# Reshaping an antibody around an arginine of a TetR regulator

An arginine projected from a helix of the target, the Firmicutes-type C-terminal domain of a TetR transcriptional regulator, and met both chains of an antibody Fv. All structures and binding effects described here were computed, and none was tested experimentally.

Target sequence: MFSERYVDRMISYHAGIFRSLIAGGEIRDEDPDTLAWMYVSPVITLLSVCDRQPEREAESLEKLDAHVKLFFRTFNIERGEK

Starting antibody: VH: QVQLQESGPGLVKPSETLSLTCTVSGFSISDYLWHWVRQAPGKGLEWLGVIRSSGSTRYNTPFTSRLTISVDTSKNQFSLKLSSVTAADTAVYYCAREDIGDFDHWGQGTLVTVSS VL: EIVLTQSPDFQSVTPKEKVTITCRASQSIYRYLHWYQQKPDQSPKLLIKHADELESGIPSRFSGSGSGTDFTLTINSLEAEDAATYYCQQTRGLRSTFGQGTKLEIK

In silico complex, binder last:
Amino acid sequence: MFSERYVDRMISYHAGIFRSLIAGGEIRDEDPDTLAWMYVSPVITLLSVCDRQPEREAESLEKLDAHVKLFFRTFNIERGEK
Amino acid sequence: QVQLQESGPGLVKPSETLSLTCTVSGFSISDYLWHWVRQAPGKGLEWLGVIRSSGSTRYNTPFTSRLTISVDTSKNQFSLKLSSVTAADTAVYYCAREDIGDFDHWGQGTLVTVSS
Amino acid sequence: EIVLTQSPDFQSVTPKEKVTITCRASQSIYRYLHWYQQKPDQSPKLLIKHADELESGIPSRFSGSGSGTDFTLTINSLEAEDAATYYCQQTRGLRSTFGQGTKLEIK
């Protein structure tokens, strides 16, 4: 119950952030709810891995960094050669 | 505390351009999304468009050919221009701030009448 | 375009009664639904954000529920000052829309 409500709040917050980025011309005009789910879900998974297996923290941080970089490279208005 | 105030002429002739300015105080215009909403007498709320401090905009579809929203960050203001007005554009015009979807602050509104 | 349809359009209510206003979306808007109160000659005032989050400073007699396409605003014990027009708003996409409004009058 509380974890579901926590995820809902995280999604709503990030969707609002993506609305702002889209309106600013920084990110492709995609569905903000979908962008939020795509961004947040891997982060929640990696945090869960760290919580259950603290020895995997370095691995999780590496994956998180790769996720964030790939996400914005995919959705930023500016192309990669720019 | 955030305050928004609409200003501009209350009477505009048909076929001319309606021009309004929203002055923002208590917070930087750079940090939020800024909207124009109107309400014809006795009618409901109609969303017109949104701007961010970068100057990027999105307009409600019926208004894309007539509506221009602009921002002046040095004056902490954003503005509305609606061209080729008719009596159907008579309304109370509101500016509003968006937090994360919700419009949490509104101006007091200004009535603009389109009449010969 | 996402159309929001409110029910009822108008309701005459007695103080202390429970009042329920509904908003139905033409397609899923998840929880991106907000409620506003507008009294005569005043600007709209945010009541509920994201379907069920009470805005700071709003009396606890107001509550919201729903997700997807069906949403409800509830006033648990109506007060005379609650006579107003109520609007729902969706913000799933950048192009927002409002419901047509529900006018409450006190009998």
């Amino acid at each position: 119950m509380f974890s579901e409500r926590y995820v809902d709040r995280m999604i709503s917050y990030h969707a609002g952030i993506f609305r702002s980025l889209i309106a600013g011309g920084e990110i492709r005009d995609e569905d903000p709810d979908t962008l939020a789910w795509m961004y947040v879900s891997p982060v929640i998974t990696l945090l869960s891995v760290c919580d259950r297996q603290p020895e995997r923290e370095a691995e999780s941080l590496e994956k998180l960094d790769a996720h964030v970089k790939l996400f914005f490279r995919t959705f930023n208005i500016e192309r990669g050669e720019k | 505390q955030v305050q928004l105030q609409e200003s501009g002429p209350g009477l505009v002739k048909p076929s001319e351009t309606l021009s309004l300015t929203c002055t923002v105080s208590g917070f930087s215009i750079s940090d939020y999304l800024w909207h124009w909403v109107r309400q014809a007498p006795g009618k409901g709320l109609e969303w017109l468009g949104v701007i961010r401090s970068s100057g990027s905009t999105r307009y409600n579809t019926p208004f894309t050919s007539r509506l221009t929203i602009s921002v002046d960050t040095s004056k902490n203001q954003f503005s509305l221009k609606l061209s080729s007005v008719t009596a159907a554009d008579t309304a109370v015009y509101y500016c509003a701030r968006e937090d994360i979807g919700d419009f949490d602050h509104w101006g007091q509104g200004t009535l603009v009448t389109v009449s010969s | 375009e996402i159309v929001l349809t409110q029910s009822p359009d108008f309701q005459s209510v007695t103080p202390k009664e429970k009042v329920t206003i509904t908003c139905r979306a033409s397609q899923s808007i998840y929880r991106y639904l907000h409620w506003y109160q507008q009294k005569p000659d005043q600007s709209p005032k945010l009541l509920i954000k994201h379907a069920d989050e009470l805005e700071s400073g709003i009396p606890s007699r107001f509550s919201g529920s729903g997700s997807g396409t069906d949403f409800t605003l509830t006033i648990n014990s109506l007060e005379a000052e609650d006579a107003a027009t109520y609007y729902c708003q969706q913000t799933r996409g950048l192009r927002s829309t409002f419901g047509q409004g529900t006018k409450l009058e006190i009998k």

Numbering ran sequentially along each chain, and residues without a chain label belong to the target. That arginine, Arg19, formed a salt bridge with heavy-chain Glu98 and hydrogen bonds with the light-chain backbone. Each round made swaps in the working design, the best antibody so far.

## Round 1: heavy-chain Leu33→Thr and Ile100→Val, light-chain Arg31→Lys

With these swaps, the antibody was expected to be a far weaker binder. Heavy-chain Leu33 had rested against Ser20 and Ala23, heavy-chain Ile100 against Tyr13 and Gly16, and light-chain Arg31 against Asp8. Smaller side chains may have loosened this packing, but no reliable complex emerged.

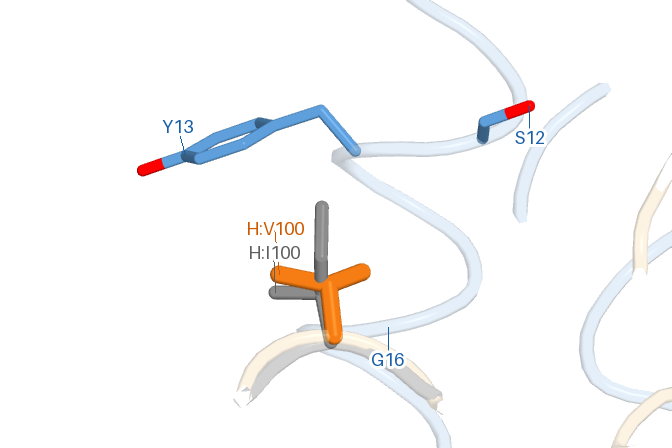
Heavy-chain Ile100→Val overlaid on the earlier pose, with the old side chain gray, the new one orange, and target Ser12, Tyr13 and Gly16 blue. Each close-up shows one of several predicted models, with close polar atoms joined by dashes; the discussion ignores those that don't recur across predictions.

## Round 2: heavy-chain Ser54→Asn, light-chain Leu94→Val and Ser96→Ile

This trio was expected to make a stronger binder and entered the working design. Heavy-chain Asn54 preserved a hydrogen bond to the Gly24 backbone. Light-chain Val94 packed against Ile22, where leucine had also reached Arg19 and Ala23. Light-chain Ile96 newly grazed Arg19, and light-chain Arg31 gained a hydrogen bond to Ser12. No single swap could be credited.

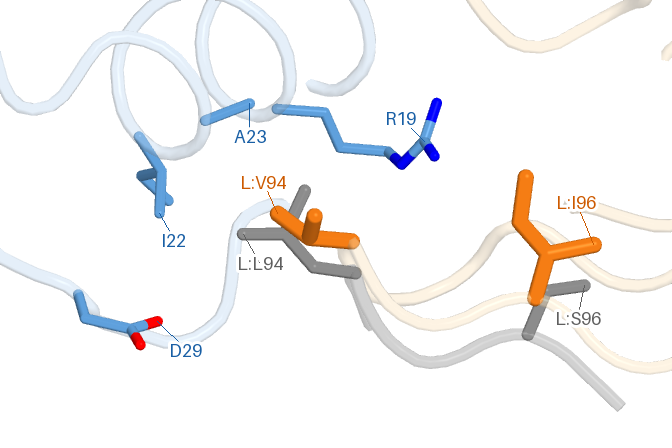
Light-chain Leu94→Val and Ser96→Ile near target Arg19, Ile22 and Ala23.

## Round 3: heavy-chain Leu33→Lys, light-chain Glu53→Asp

A much weaker binder was expected from this pair, and its placement was uncertain. Lysine brought charge to where leucine had covered Ser20 and Ala23, a plausible penalty. The light-chain swap shortened a side chain that had only brushed Arg9.

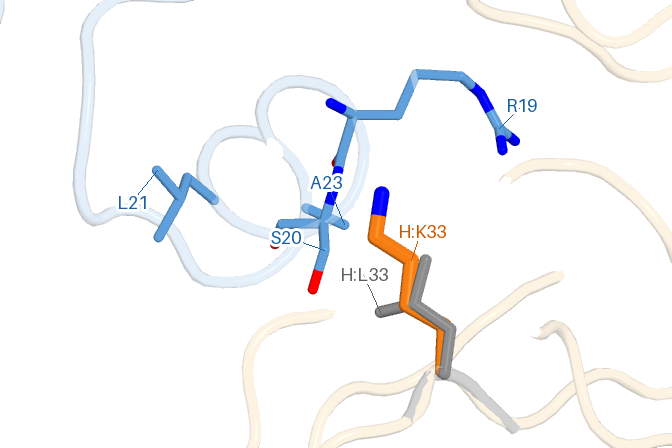
Heavy-chain Leu33→Lys overlaid on the earlier pose, beside target Ser20 and Ala23.

## Round 4: heavy-chain Ile100→Ala, light-chain Tyr32→Asp

Shrinking both residues was expected to give a far weaker binder. The isoleucine had contacted Tyr13, Gly16 and Ile17, while the tyrosine had lain across Ser12, Ala15 and Asp33, hydrogen-bonding to the last. Aspartate might have repelled Asp33, although there was no dependable structure to check.

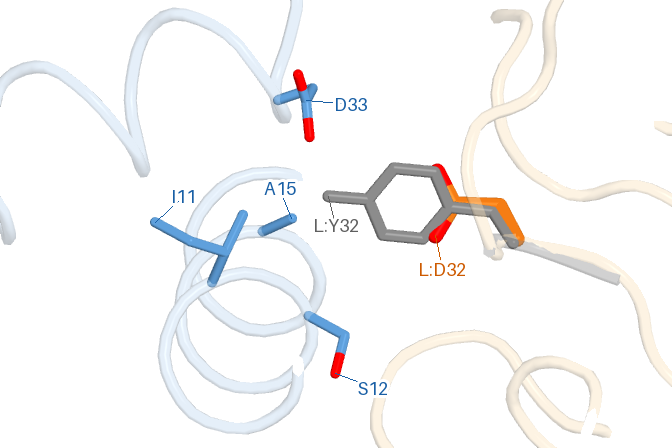
Light-chain Tyr32→Asp overlaid on the earlier pose, near target Ser12, Ala15 and Asp33.

## Round 5: heavy-chain Asn54→Leu and Thr57→Val

These nonpolar replacements were expected to yield a weaker binder. Valine skimmed Ala23 just as threonine had. Leucine, whose side chain cannot donate a hydrogen bond, lost the link to the Gly24 backbone, making it the likelier cause. Light-chain Arg31 also came close to the like-charged Arg5.

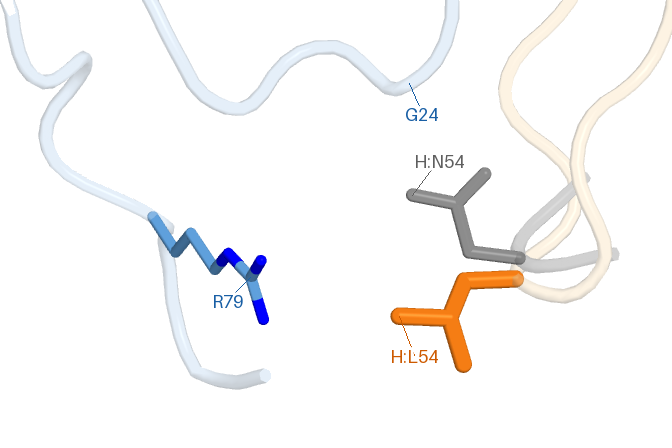
Heavy-chain Asn54→Leu with target Gly24 and Arg79.

## Round 6: heavy-chain Leu33→Asn and Ser56→Asn, light-chain His50→Thr

The prediction here was a much weaker binder with no trustworthy pose. The original residues had touched Ser20 and Ala23, Gly24, and Ser12, respectively. Another polar replacement for heavy-chain Leu33 suggested lost hydrophobic packing, but the accompanying swaps blurred the cause.

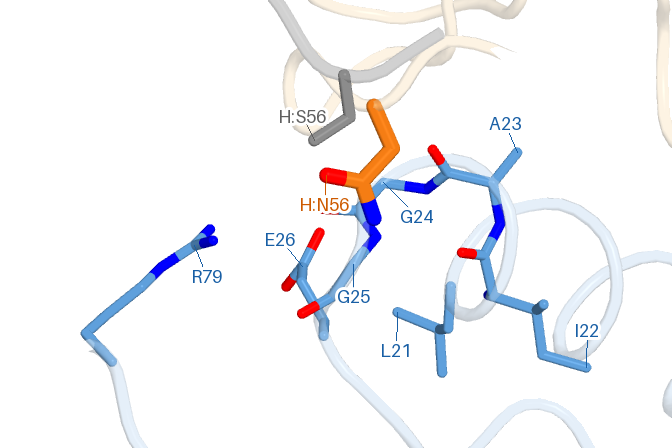
Heavy-chain Ser56→Asn overlaid on the earlier pose, near target Ala23, Gly24 and Gly25.

## Round 7: heavy-chain Glu98→Asp and Ile100→Ala, light-chain Val94→Leu

This variant was expected to be a weaker binder. Aspartate kept the Arg19 salt bridge, and leucine spread from Ile22 onto Arg19 and Ala23. Alanine, however, gave up Tyr13 and Ile17 and merely grazed Gly16 and Arg19. Heavy-chain Arg58 also lost its hydrogen bond to the Ile22 backbone. These losses may have outweighed the added packing.

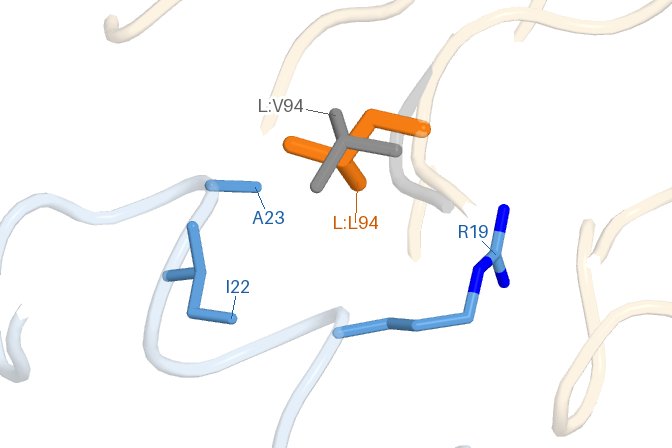
Light-chain Val94→Leu beside target Arg19, Ile22 and Ala23.

## Round 8: heavy-chain Ile100→Trp

Tryptophan in place of isoleucine was expected to make a weaker binder. It retained Gly16 and Ile17 but lost Tyr13, suggesting that a broad, rigid ring fitted this helix face less well.

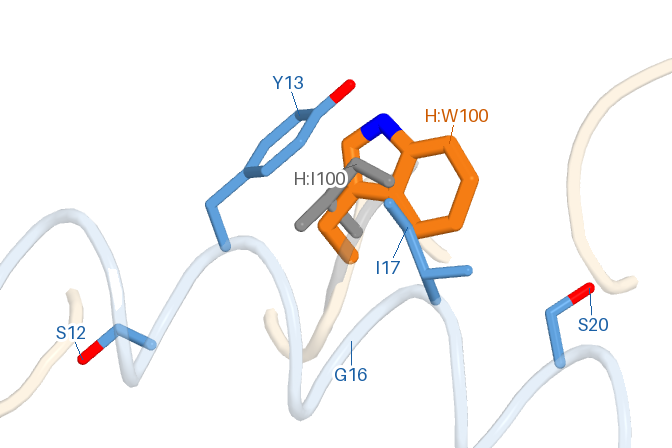
Heavy-chain Ile100→Trp with target Tyr13, Gly16 and Ile17.

## Round 9: light-chain Tyr30→Lys and Arg92→Trp

A far weaker binder was predicted for this pair, without a convincing complex. Tyrosine had leaned on Asp33, and arginine had formed a salt bridge with Asp31. Tryptophan could not supply that charge, and the new lysine apparently did not compensate.

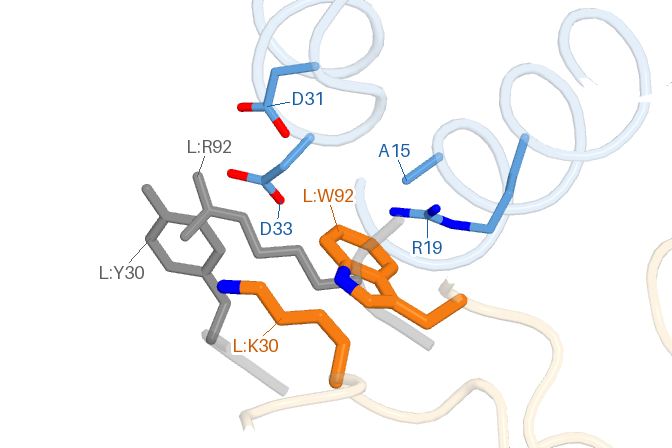
Light-chain Tyr30→Lys and Arg92→Trp with target Asp31 and Asp33.

## Round 10: light-chain Val94→Gln

Glutamine alone was expected to make the antibody a much weaker binder. Valine had nestled against Ile22, so a polar amide probably suited this hydrophobic spot poorly. Its own contacts could not be established.

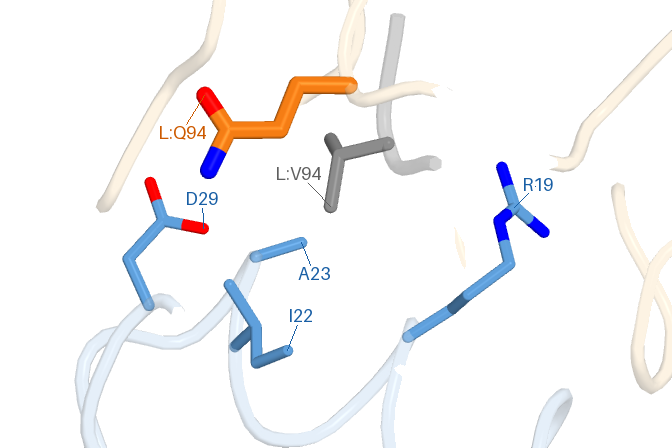
Light-chain Val94→Gln overlaid on the earlier pose, near target Arg19, Ile22 and Ala23.

## Round 11: heavy-chain Arg58→Asn

With asparagine here, the expectation was a far weaker binder, and the pose became unreliable. Arginine had hydrogen-bonded to the Ile22 backbone and paired with the charge of Asp29. Asparagine was probably too short to span the two.

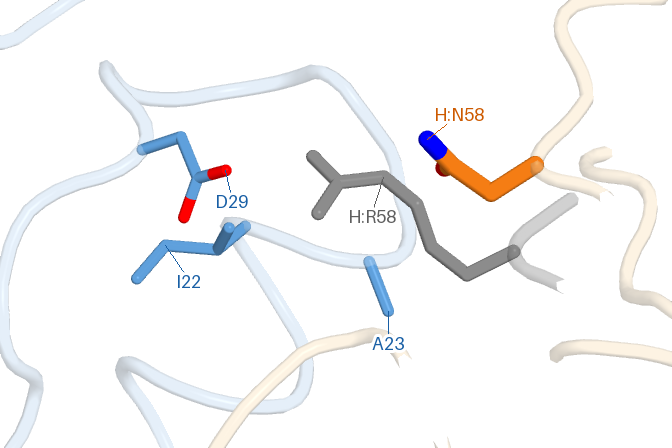
Heavy-chain Arg58→Asn with target Ile22, Ala23 and Asp29.

## Round 12: heavy-chain Arg58→Tyr, light-chain Glu53→Leu

This pair was expected to give a comparable binder and was not kept. Tyrosine packed against Ile22, Ala23 and Asp29 and replaced the Asp29 salt bridge with a hydrogen bond, suggesting that reach mattered more than charge. Leucine gave up a marginal Arg9 contact, while light-chain Arg31 and His50 both lost Ser12.

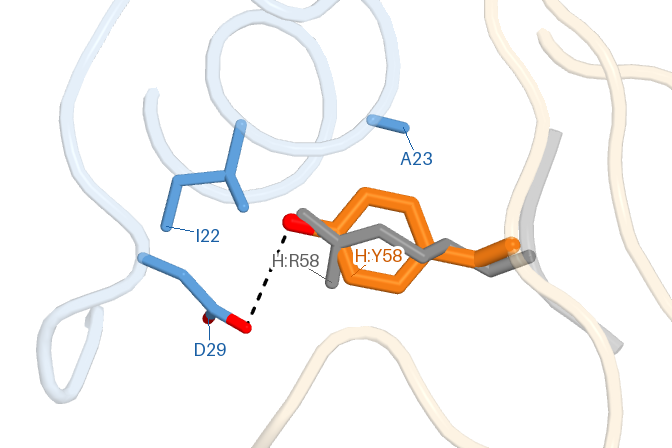
Heavy-chain Arg58→Tyr with target Ile22, Ala23 and Asp29.

## Round 13: heavy-chain Ile100→Val, light-chain Asp52→Glu and Glu53→Arg

Together these were expected to produce a much weaker binder, which could not be placed reliably. Valine trimmed the side chain covering Tyr13, Gly16 and Ile17, and the new arginine may have repelled Arg9. Light-chain Asp52 had had no persistent contact to lose.

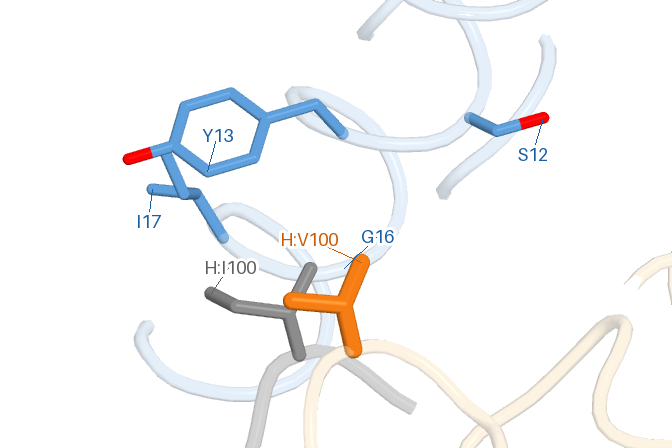
Heavy-chain Ile100→Val with target Tyr13, Gly16 and Ile17.

## Round 14: heavy-chain Gly101→Trp, light-chain Arg31→Tyr and Ile96→Trp

The three aromatic swaps were expected to give a far weaker binder. Glycine and isoleucine had sat at the edge of Arg19, so two tryptophans may have crowded it. Light-chain Arg31 had touched Asp8 and hydrogen-bonded to Ser12. Without a credible pose, the cause stayed open.

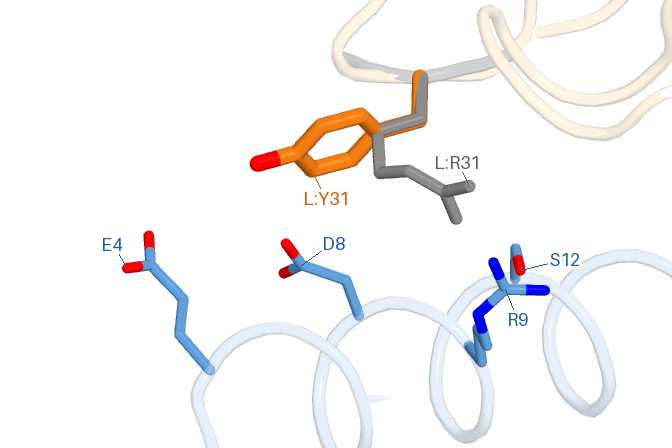
Light-chain Arg31→Tyr overlaid on the earlier pose, near target Asp8, Arg9 and Ser12.

## Round 15: heavy-chain Ser56→Gly

The glycine variant was expected to be a stronger binder and became the working design. Serine had pressed against Gly24, whereas glycine only brushed Ala23 and Gly24. Heavy-chain Asn54 now packed against Gly24, perhaps because the loop had more freedom to settle. Yet heavy-chain Leu33 lost Ala23 and light-chain Arg31 lost its Ser12 hydrogen bond, so contacts explained the gain only partly.

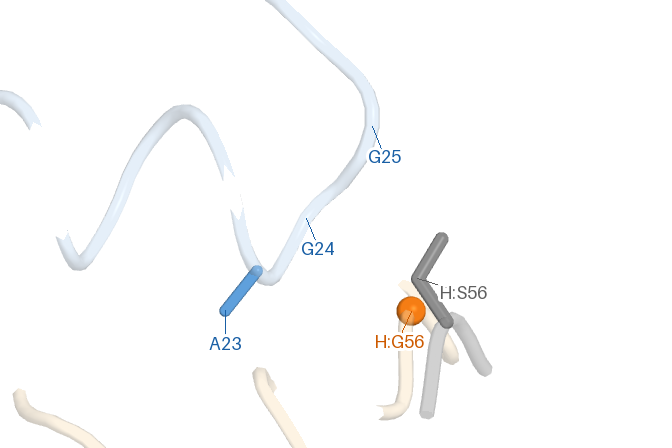
Heavy-chain Ser56→Gly beside target Ala23, Gly24 and Gly25.

## Round 16: heavy-chain Arg52→Lys and Ile100→Leu

A stronger binder was expected from these conservative swaps, and both were carried forward. Lysine no longer packed against Ser20 but kept arginine's hydrogen bonds to it, along with the Gly24 contact and Glu26 salt bridge. Leucine covered Tyr13, Gly16 and Ile17, the last of which isoleucine had stopped reaching. Heavy-chain Leu33 regained Ala23. Fuller packing plausibly helped, though neither swap was tried alone.

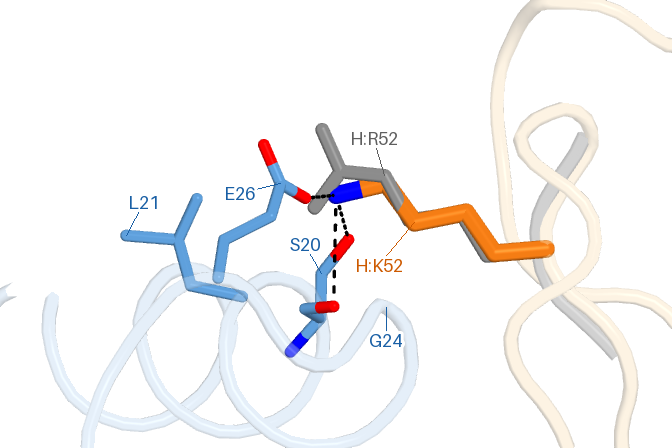
Heavy-chain Arg52→Lys with target Ser20, Gly24 and Glu26.

## Round 17: heavy-chain Asn54→Gly and Glu98→Asn, light-chain Val94→Leu

This combination was expected to be a far weaker binder. Glycine let go of Gly24, and neutral asparagine forfeited the Arg19 salt bridge. Leucine covered Arg19, Ile22 and Ala23, as valine by then did, but lacked its backbone hydrogen bond to Arg19. Heavy-chain Lys52 and Arg58 also lost their bonds to Glu26 and Ile22, respectively. New backbone hydrogen bonds to Arg19 from heavy-chain Leu100 and light-chain Arg92 apparently could not offset these losses.

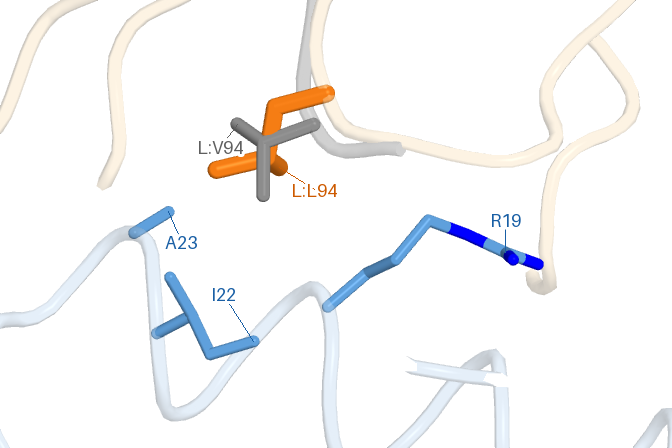
Light-chain Val94→Leu near target Arg19, Ile22 and Ala23.

## What this target wanted from a binder

The best design came from round 16 and was expected to be a far stronger binder than the start. It carried heavy-chain Arg52→Lys, Ser54→Asn, Ser56→Gly and Ile100→Leu, plus light-chain Leu94→Val and Ser96→Ile.

Final antibody: VH: QVQLQESGPGLVKPSETLSLTCTVSGFSISDYLWHWVRQAPGKGLEWLGVIKSNGGTRYNTPFTSRLTISVDTSKNQFSLKLSSVTAADTAVYYCAREDLGDFDHWGQGTLVTVSS VL: EIVLTQSPDFQSVTPKEKVTITCRASQSIYRYLHWYQQKPDQSPKLLIKHADELESGIPSRFSGSGSGTDFTLTINSLEAEDAATYYCQQTRGVRITFGQGTKLEIK

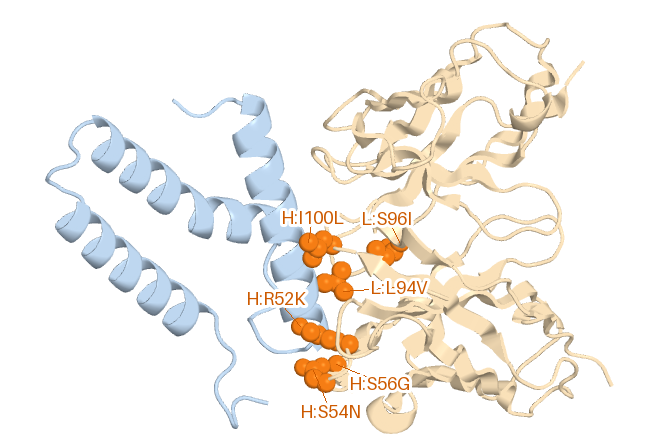
The final complex, with the target pale blue, the antibody pale orange, and side chains that differ from the start as orange spheres.

The predictions favored an acid at heavy-chain position 98 facing Arg19, supported by light-chain backbone hydrogen bonds. Around it, they preferred medium-sized aliphatic side chains: heavy-chain Leu100 on Tyr13, Gly16 and Ile17, heavy-chain Leu33 on Ser20 and Ala23, and light-chain Val94 on Ile22.

Near Gly24, the favored heavy-chain loop offered a hydrogen-bond donor at 54, glycine at 56, a positive charge at 52 for Glu26, and a long donor at 58, arginine or possibly tyrosine, for Asp29. Light-chain Tyr32 and Arg92 served Asp33 and Asp31.

The clearest things to avoid, each modeled alone, were heavy-chain Trp100, heavy-chain Asn58 and light-chain Gln94. Polar residues at heavy-chain 33, smaller ones at heavy-chain 100 and extra bulk beside Arg19 were also disfavored, though only ever tried alongside other swaps.